# Reviewing nanobody substitutions against a UPF0102 protein

This site posed the problem of pairing with exposed backbone groups while also covering nonpolar side chains that lay close to acidic ones. The target was the UPF0102 protein GCM10011594_07620 from Actinomycetota, possibly a single domain of it, and the binder was a 118-residue nanobody. Every structure was computed, and every effect came from comparing predictions rather than from measurement.

Target sequence: MTATTDELGRRGEDLAVGFLERQGLVVISRNWRCREGEIDVVATDGIDQVVFCEVKTRSGTGFGTPAESVTPDKRRRLRRLAQLYLSQHVDRWVRVRFDVVAVLCRPGVPPTVEHVRAAF

Starting nanobody: EVQLVESGGGLVQAGGSLRLSCAASGSISNVYAQRWYRQAPGKQRELVASITVDGNTNYVDSVKGRFTISRDNAENTLYLQMNSLKPEDTAVYYCWDLKRSSRIRFYWGQGTQVTVSS

In silico complex, binder last:
């Protein structure tokens, strides 16, 4: 099985979305773009929380925690993007959470998912 | 604006069954996801079951195999079939709709009481 970078990323995001939904979240947006950047996944508990999730897909042997793989600059950008998303799409006050979901897709091995709640 | 009205709650003996209905009226276009939540006395409201516009369903572990969520699109009605009821299922059950347009909107019903006696 050979996969391009785009195919690997798409597979990883699909796995992450499935995982988040099994945790009881509703995925309300994927790959939301504006001029300032992109949010991989936006989800809600349906009550009062919106979760902004960065999805990291890997096929190699890189190490480090999923939270460490999101740089301080990326974290700042994601916080700014979250504010824009909320202003444009959500009419009520909500609690905000930033998660990281790491998906490891190694050849010949079932994929694994690691979820870091409130990673930053 | 959407109005959601639950019905079908009541008192039932453990092991029994109930079917909850949630009738939707008003602006019913753009339904993205529908859910049942429940809230027992002194506890936080919790997810019970969900169904998406594509028909994919999810359940919390404590109700898997006993509860079935379904939808009648022609009647704009959401159902929860509850079998093998346990006293732990006692709660107020709430219908929930997510509408997607330019903005995300959540709508709640008023709730229907389910009481399961031992």
């Amino acid at each position: 099985m050979t996969a391009t970078t785009d195919e690997l990323g798409r597979r990883g995001e699909d796995l992450a979305v499935g995982f988040l939904e099994r945790q009881g979240l509703v995925v309300i947006s994927r790959n939301w773009r504006c001029r300032e950047g992109e949010i991989d996944v936006v989800a809600t508990d349906g009550i009062d929380q919106v979760v902004f999730c960065e999805v990291k897909t890997r096929s190699g042997t890189g190490f480090g925690t999923p939270a460490e793989s999101v740089t301080p600059d990326k974290r700042r950008r994601l916080r700014r993007l979250a504010q824009l998303y909320l202003s444009q799409h959500v009419d009520r006050w909500v609690r905000v959470r930033f998660d990281v979901v790491a998906v490891l897709c190694r050849p010949g091995v079932p994929p694994t998912v690691e979820h870091v709640r409130a990673a930053f | 604006e959407v109005q959601l009205v639950e019905s079908g709650g009541g008192l039932v003996q453990a092991g029994g069954s109930l079917r909850l209905s949630c009738a939707a009226s008003g602006s019913i276009s753009n339904v993205y996801a529908q859910r049942w939540y429940r809230q027992a006395p002194g506890k936080q409201r919790e997810l019970v079951a969900s169904i998406t516009v594509d028909g994919n369903t999810n359940y919390v572990d404590s109700v898997k195999g006993r509860f079935t969520i379904s939808r009648d699109n022609a009647e704009n009605t959401l159902y929860l079939q509850m079998n093998s009821l346990k006293p732990e299922d006692t709660a107020v059950y709430y219908c929930w709709d997510l509408k997607r347009s330019s903005r995300i909107r959540f709508y709640w019903g008023q709730g229907t009481q389910v009481t399961v006696s031992s």

Numbering is sequential along each chain and follows no antibody scheme. Each candidate was made from the best design so far, called the reference, and compared with it.

## R to N at position 35, W to I at 96, F to N at 106

When these substitutions were introduced into the starting design, predicted binding was greatly weakened. In CDR1, R35 had hydrogen-bonded to the backbone of target G24 and L25. In CDR3, W96 had bonded to the backbone of target G46, and F106 had covered target T44, G46 and R92. The candidate could not be placed reliably, and the three effects could not be separated.

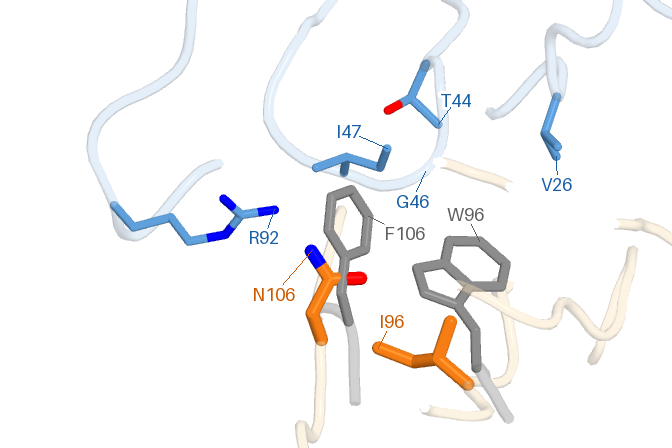
F to N at 106 and W to I at 96 near target T44, G46 and R92, with old side chains gray, new ones orange and target residues blue. In every panel, a dashed line is a polar contact in that particular model; the text follows the consensus of the predictions, so the two can differ.

## R to A at position 100, S to N at 102, F to H at 106

This CDR3 variant, set against the reference, was a much weaker predicted binder. R100 had hydrogen-bonded to the backbone of target I28, which an alanine side chain cannot do, and the S102 backbone had bonded to target H89. Histidine also made position 106 more polar. No dependable pose showed which change mattered.

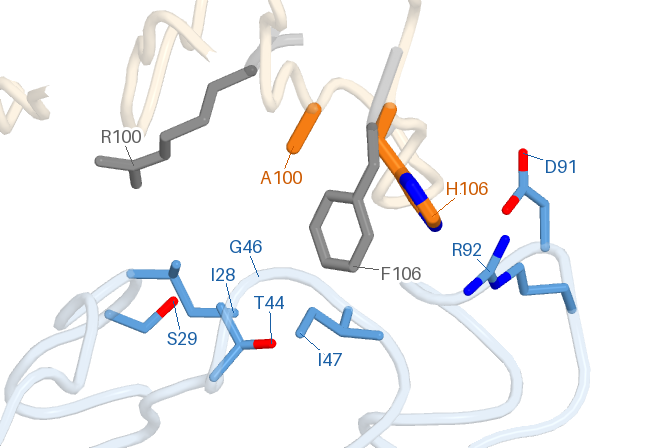
F to H at 106 and R to A at 100, with target I28, T44, G46 and R92.

## I to V at position 104

The V104 candidate was predicted to bind about as well as the reference and was not kept. Like isoleucine, valine rested against target I28 and made a backbone-to-backbone hydrogen bond with target H89, so the extra carbon seemed dispensable.

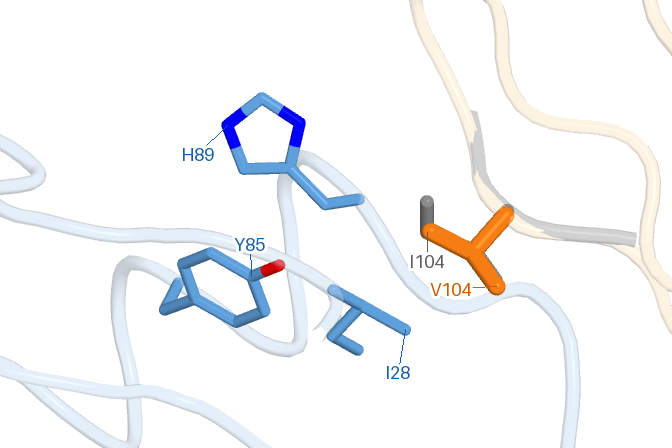
I to V at 104, with target I28, Y85 and H89.

## R to T at position 103, R to S at 105

With both arginines replaced, predicted binding fell sharply and the pose became uncertain. Each had formed a salt bridge with target D91, and R103 had also bonded to the backbone of target S87 and Q88. Short, neutral side chains probably left that acidic loop without a partner.

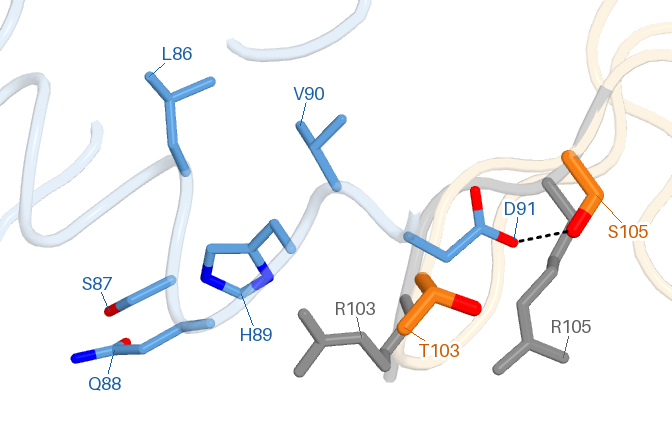
R to T at 103 and R to S at 105, with target S87, Q88 and D91.

## R to K at position 35, F to E at 106

This candidate was a far weaker binder than the reference in the prediction, with no reliable pose. Lysine kept the charge at 35 but lacked arginine's forked hydrogen-bonding tip. Glutamate put an acid where the F106 ring had covered target T44 and G46, near target D45, plausibly a costly exchange.

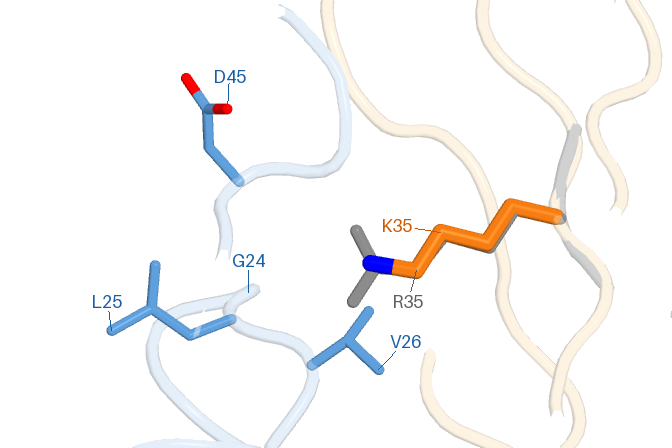
R to K at 35, laid onto the earlier design's pose, with target G24, L25, V26 and D45.

## R to K at position 35, L to K at 98

The double-lysine candidate was expected to bind about as well as the reference, which stayed unchanged. K35 lost the bonds to target G24 and L25 but still lay against target V26. In CDR3, K98 pressed on target I28, which leucine had only grazed, while neighboring residues traded contacts. Tolerance of K35 here cast suspicion on E106 in the previous candidate.

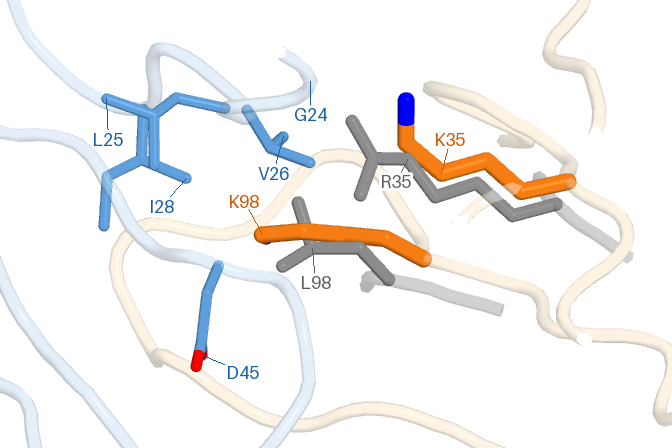
R to K at 35 and L to K at 98, with target G24, L25, V26 and I28.

## Y to H at position 32

When histidine was introduced at this CDR1 position, predicted binding was essentially unchanged, and tyrosine was retained. Both rings hydrogen-bonded to the backbone of target V27. Packing moved from target V26 to I28, apparently an even trade.

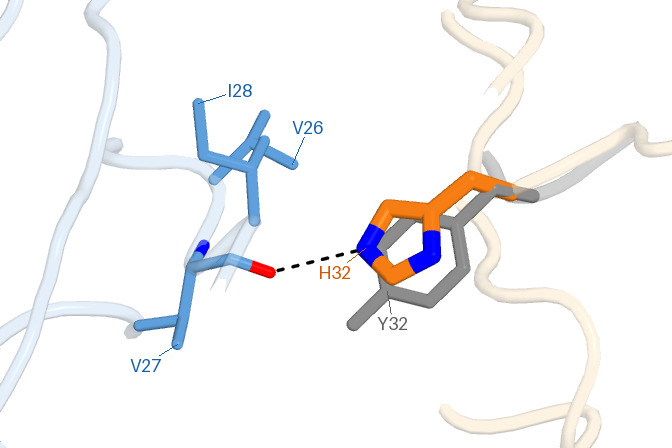
Y to H at 32, with target V26, V27 and I28.

## R to L at position 35, N to R at 58, R to N at 105

This variant was a much poorer predicted binder than the reference and had no trustworthy pose. Leucine could not supply the hydrogen bonds of R35, nor asparagine the salt bridge from R105 to target D91. In CDR2, N58 had only brushed target E21 and R22, where an arginine might meet attraction or repulsion.

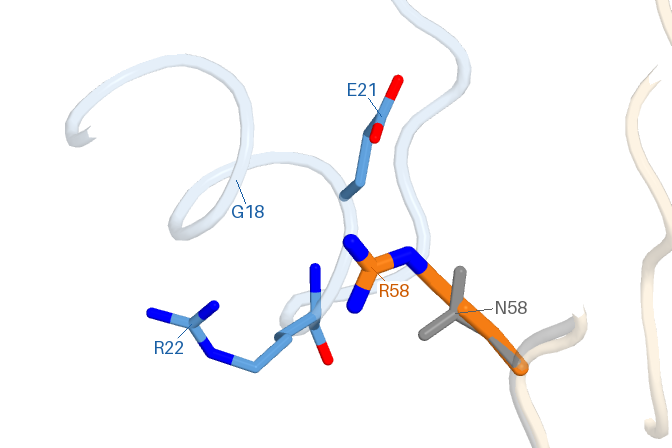
N to R at 58, laid onto the earlier design's pose, with target G18, E21 and R22.

## L to I at position 98, R to L at 100

This candidate was predicted to bind more tightly and became the reference. L100 gave up arginine's backbone hydrogen bond and packed against target I28 instead. I98 only skimmed target I28 and T44, while binder I104 gained contact with target Y85. Nonpolar cover for I28 was a plausible cause, although neither substitution was tested alone.

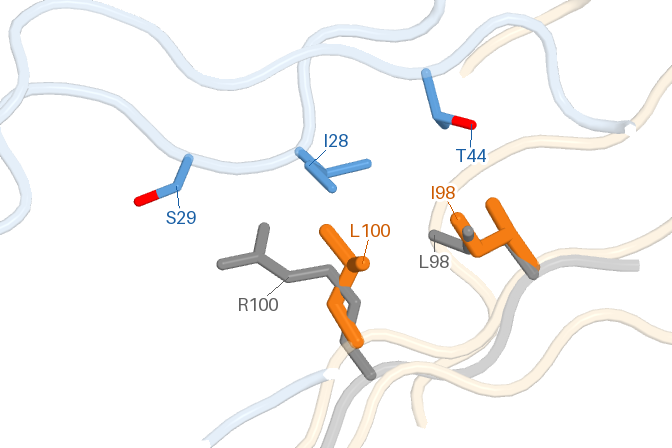
R to L at 100 and L to I at 98, with target I28, S29 and T44.

## N to R at position 56, R to K at 103, I to V at 104

When these substitutions were added, predicted binding improved, and all three were carried forward. In CDR2, N56 had made no lasting contact, whereas R56 formed a salt bridge with target E21. K103 kept the bridge to target D91 and the bond to Q88 but lost the bond to S87. V104 lost target Y85, and binder I98 settled against target V26. The new charge pair was an appealing but unisolated explanation.

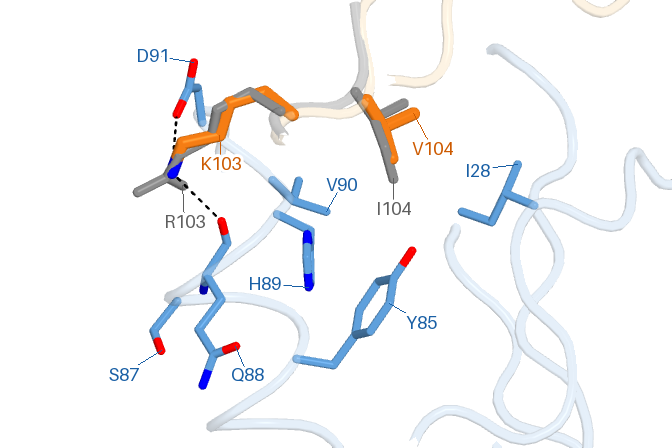
R to K at 103 and I to V at 104, with target I28, Q88, H89 and D91.

## R to S at position 35, L to Y at 100, K to D at 103

Set against the new reference, this variant was a far weaker predicted binder, with no credible pose. Serine was probably too short for the target backbone that R35 had reached, now including D45. Tyrosine added bulk beside target I28, and aspartate reversed the charge facing target D91. Any of these could have contributed.

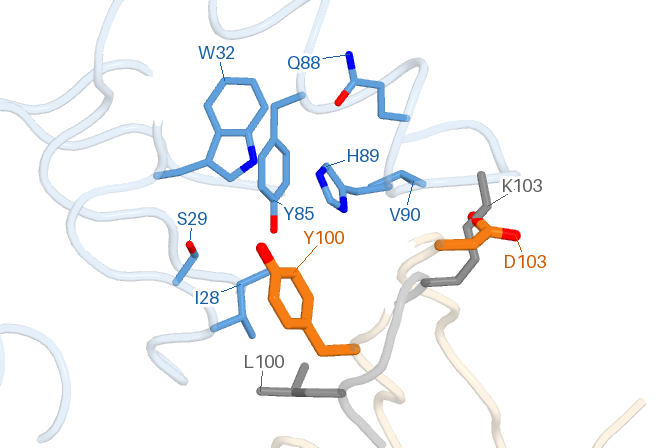
K to D at 103 and L to Y at 100, with target I28, Q88 and H89.

## R to N at position 35

The N35 candidate was predicted to bind far less tightly than the reference, and its placement was unreliable. This isolated the loss of R35, which had bonded to the backbone of target G24, L25 and D45 and lain across V26. Since lysine had earlier managed without those bonds, length, positive charge or both seemed to be the requirement.

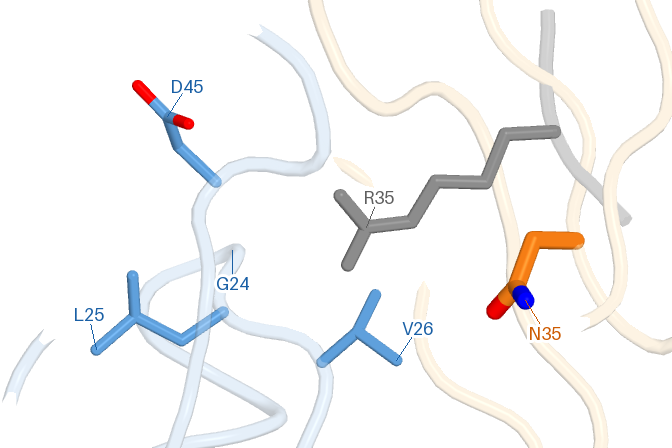
R to N at 35, with target G24, L25, V26 and D45.

## R to K at position 56, W to F at 96, V to D at 104

With these substitutions, predicted binding dropped steeply and no firm pose remained. Lysine could in principle still pair with target E21, but phenylalanine lacked the ring NH that let W96 bond to target G46. Aspartate placed a charge where valine had met target I28, a likely additional penalty.

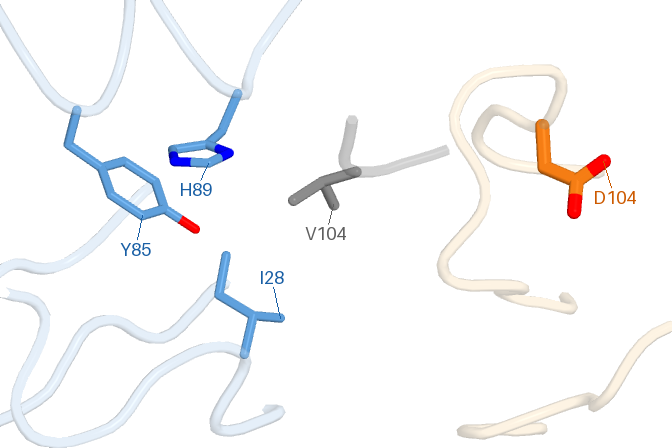
V to D at 104, laid onto the earlier design's pose, with target I28, Y85 and H89.

## I to E at position 98, K to R at 103

This variant was a much weaker predicted binder than the reference and could not be positioned with confidence. Arginine at 103 had paired with target D91 in earlier designs, so suspicion fell on glutamate, which replaced the nonpolar contact between I98 and target V26.

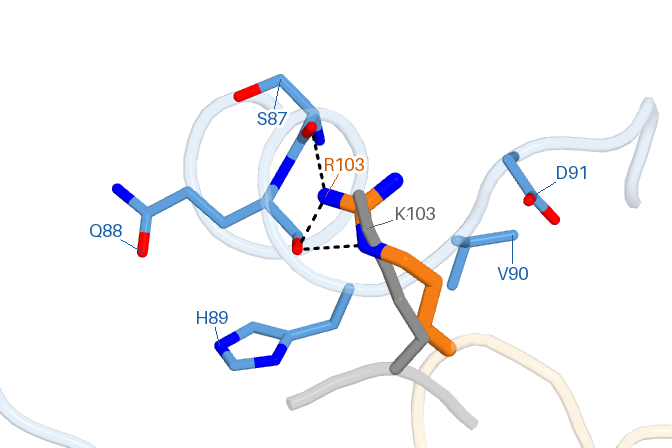
K to R at 103, with target S87, Q88, H89 and D91.

## Y to W at position 32

The W32 candidate was expected to bind about as well as the reference and was set aside. Tryptophan kept the bond to target V27 but no longer packed on V26. Binder I98 also lost V26, and K103 lost target D91. The contacts did not explain why these losses cost so little.

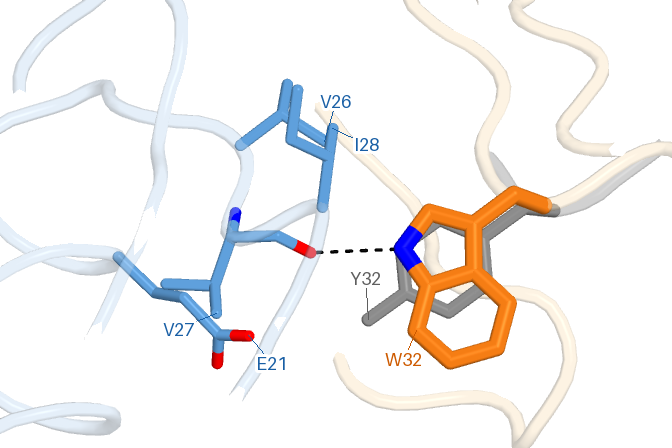
Y to W at 32, with target V26, V27 and I28.

## R to N at position 56, I to S at 98

When this pair was introduced, predicted binding was greatly weakened. Neither N56 nor S98 held a persistent contact, so the salt bridge to target E21 and the packing of I98 on target V26 disappeared together. Their shares of the loss were unresolved.

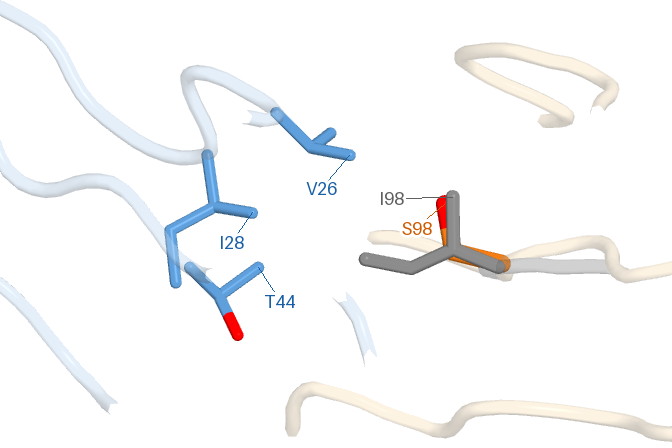
I to S at 98, with target V26, I28 and T44.

## I to L at position 98, S to N at 102

This variant was an equivalent predicted binder, and the reference stood. L98 made only glancing contact with target V26 and I28 but remained nonpolar. N102 preserved the bond to target H89, which came from the binder backbone and so needed no particular side chain.

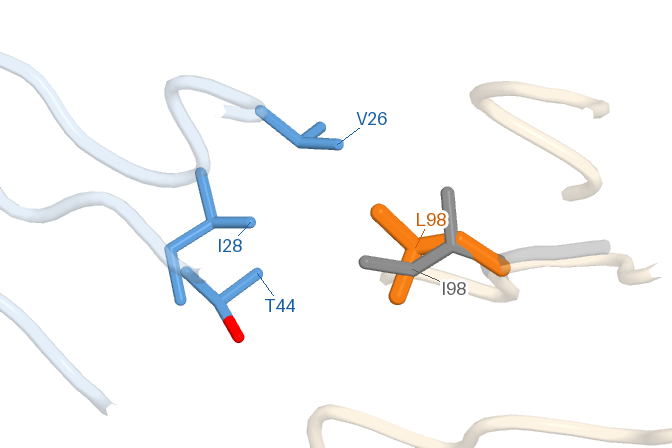
I to L at 98, with target V26, I28 and T44.

## F to I at position 106

The I106 candidate was predicted to bind more tightly and became the reference. Phenylalanine had packed against target T44 and G46, while isoleucine kept only G46. The contacts did not explain the gain, though a compact nonpolar side chain may have fitted this loop more easily.

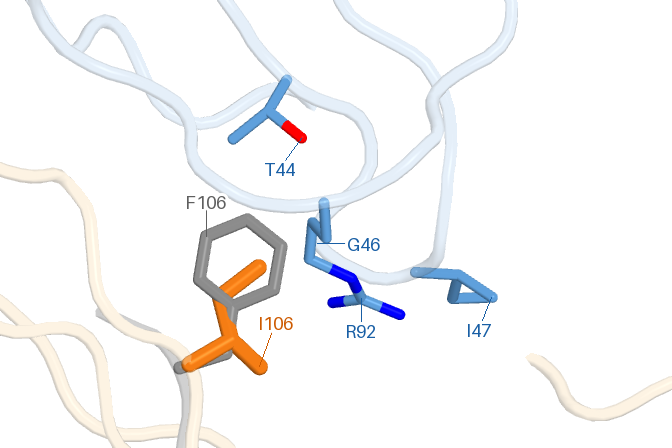
F to I at 106, with target T44, G46, I47 and R92.

## The resulting design

The best design overall carried R56, I98, L100, K103, V104 and I106. It was predicted to bind far better than the start, with a confidently modelled interface.

Final nanobody: EVQLVESGGGLVQAGGSLRLSCAASGSISNVYAQRWYRQAPGKQRELVASITVDGRTNYVDSVKGRFTISRDNAENTLYLQMNSLKPEDTAVYYCWDIKLSSKVRIYWGQGTQVTVSS

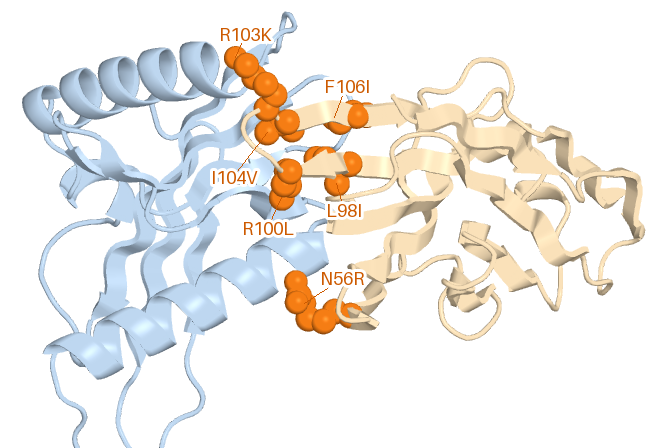
The whole final complex, with the target pale blue, the binder pale orange and side chains that differ from the start as orange spheres.

## What the target wanted from a binder

The predictions favored a long, positive side chain at binder position 35, facing target G24 to V26, where asparagine alone caused a large loss. The best design also paired R56 with target E21 and R105 with target D91, and laid K103 along target Q88 and H89, although these were never tested singly.

Between those charges, the predictions favored aliphatic side chains: I or L at 98 near target V26, L at 100 and V or I at 104 against target I28, and I at 106 over target G46. W96 bonded to that glycine, and the binder backbone at 102 and 104 held target H89. Framework Y37, L47 and W108 contributed contacts but were never varied, while position 32 accepted Y, H or W.

The changes to avoid were short side chains at 35, removal of the positive charges near target D91, acids at 98, 103, 104 or 106, polar residues at 106, and replacement of W96. Apart from asparagine at 35, each of these warnings rested on candidates with several substitutions.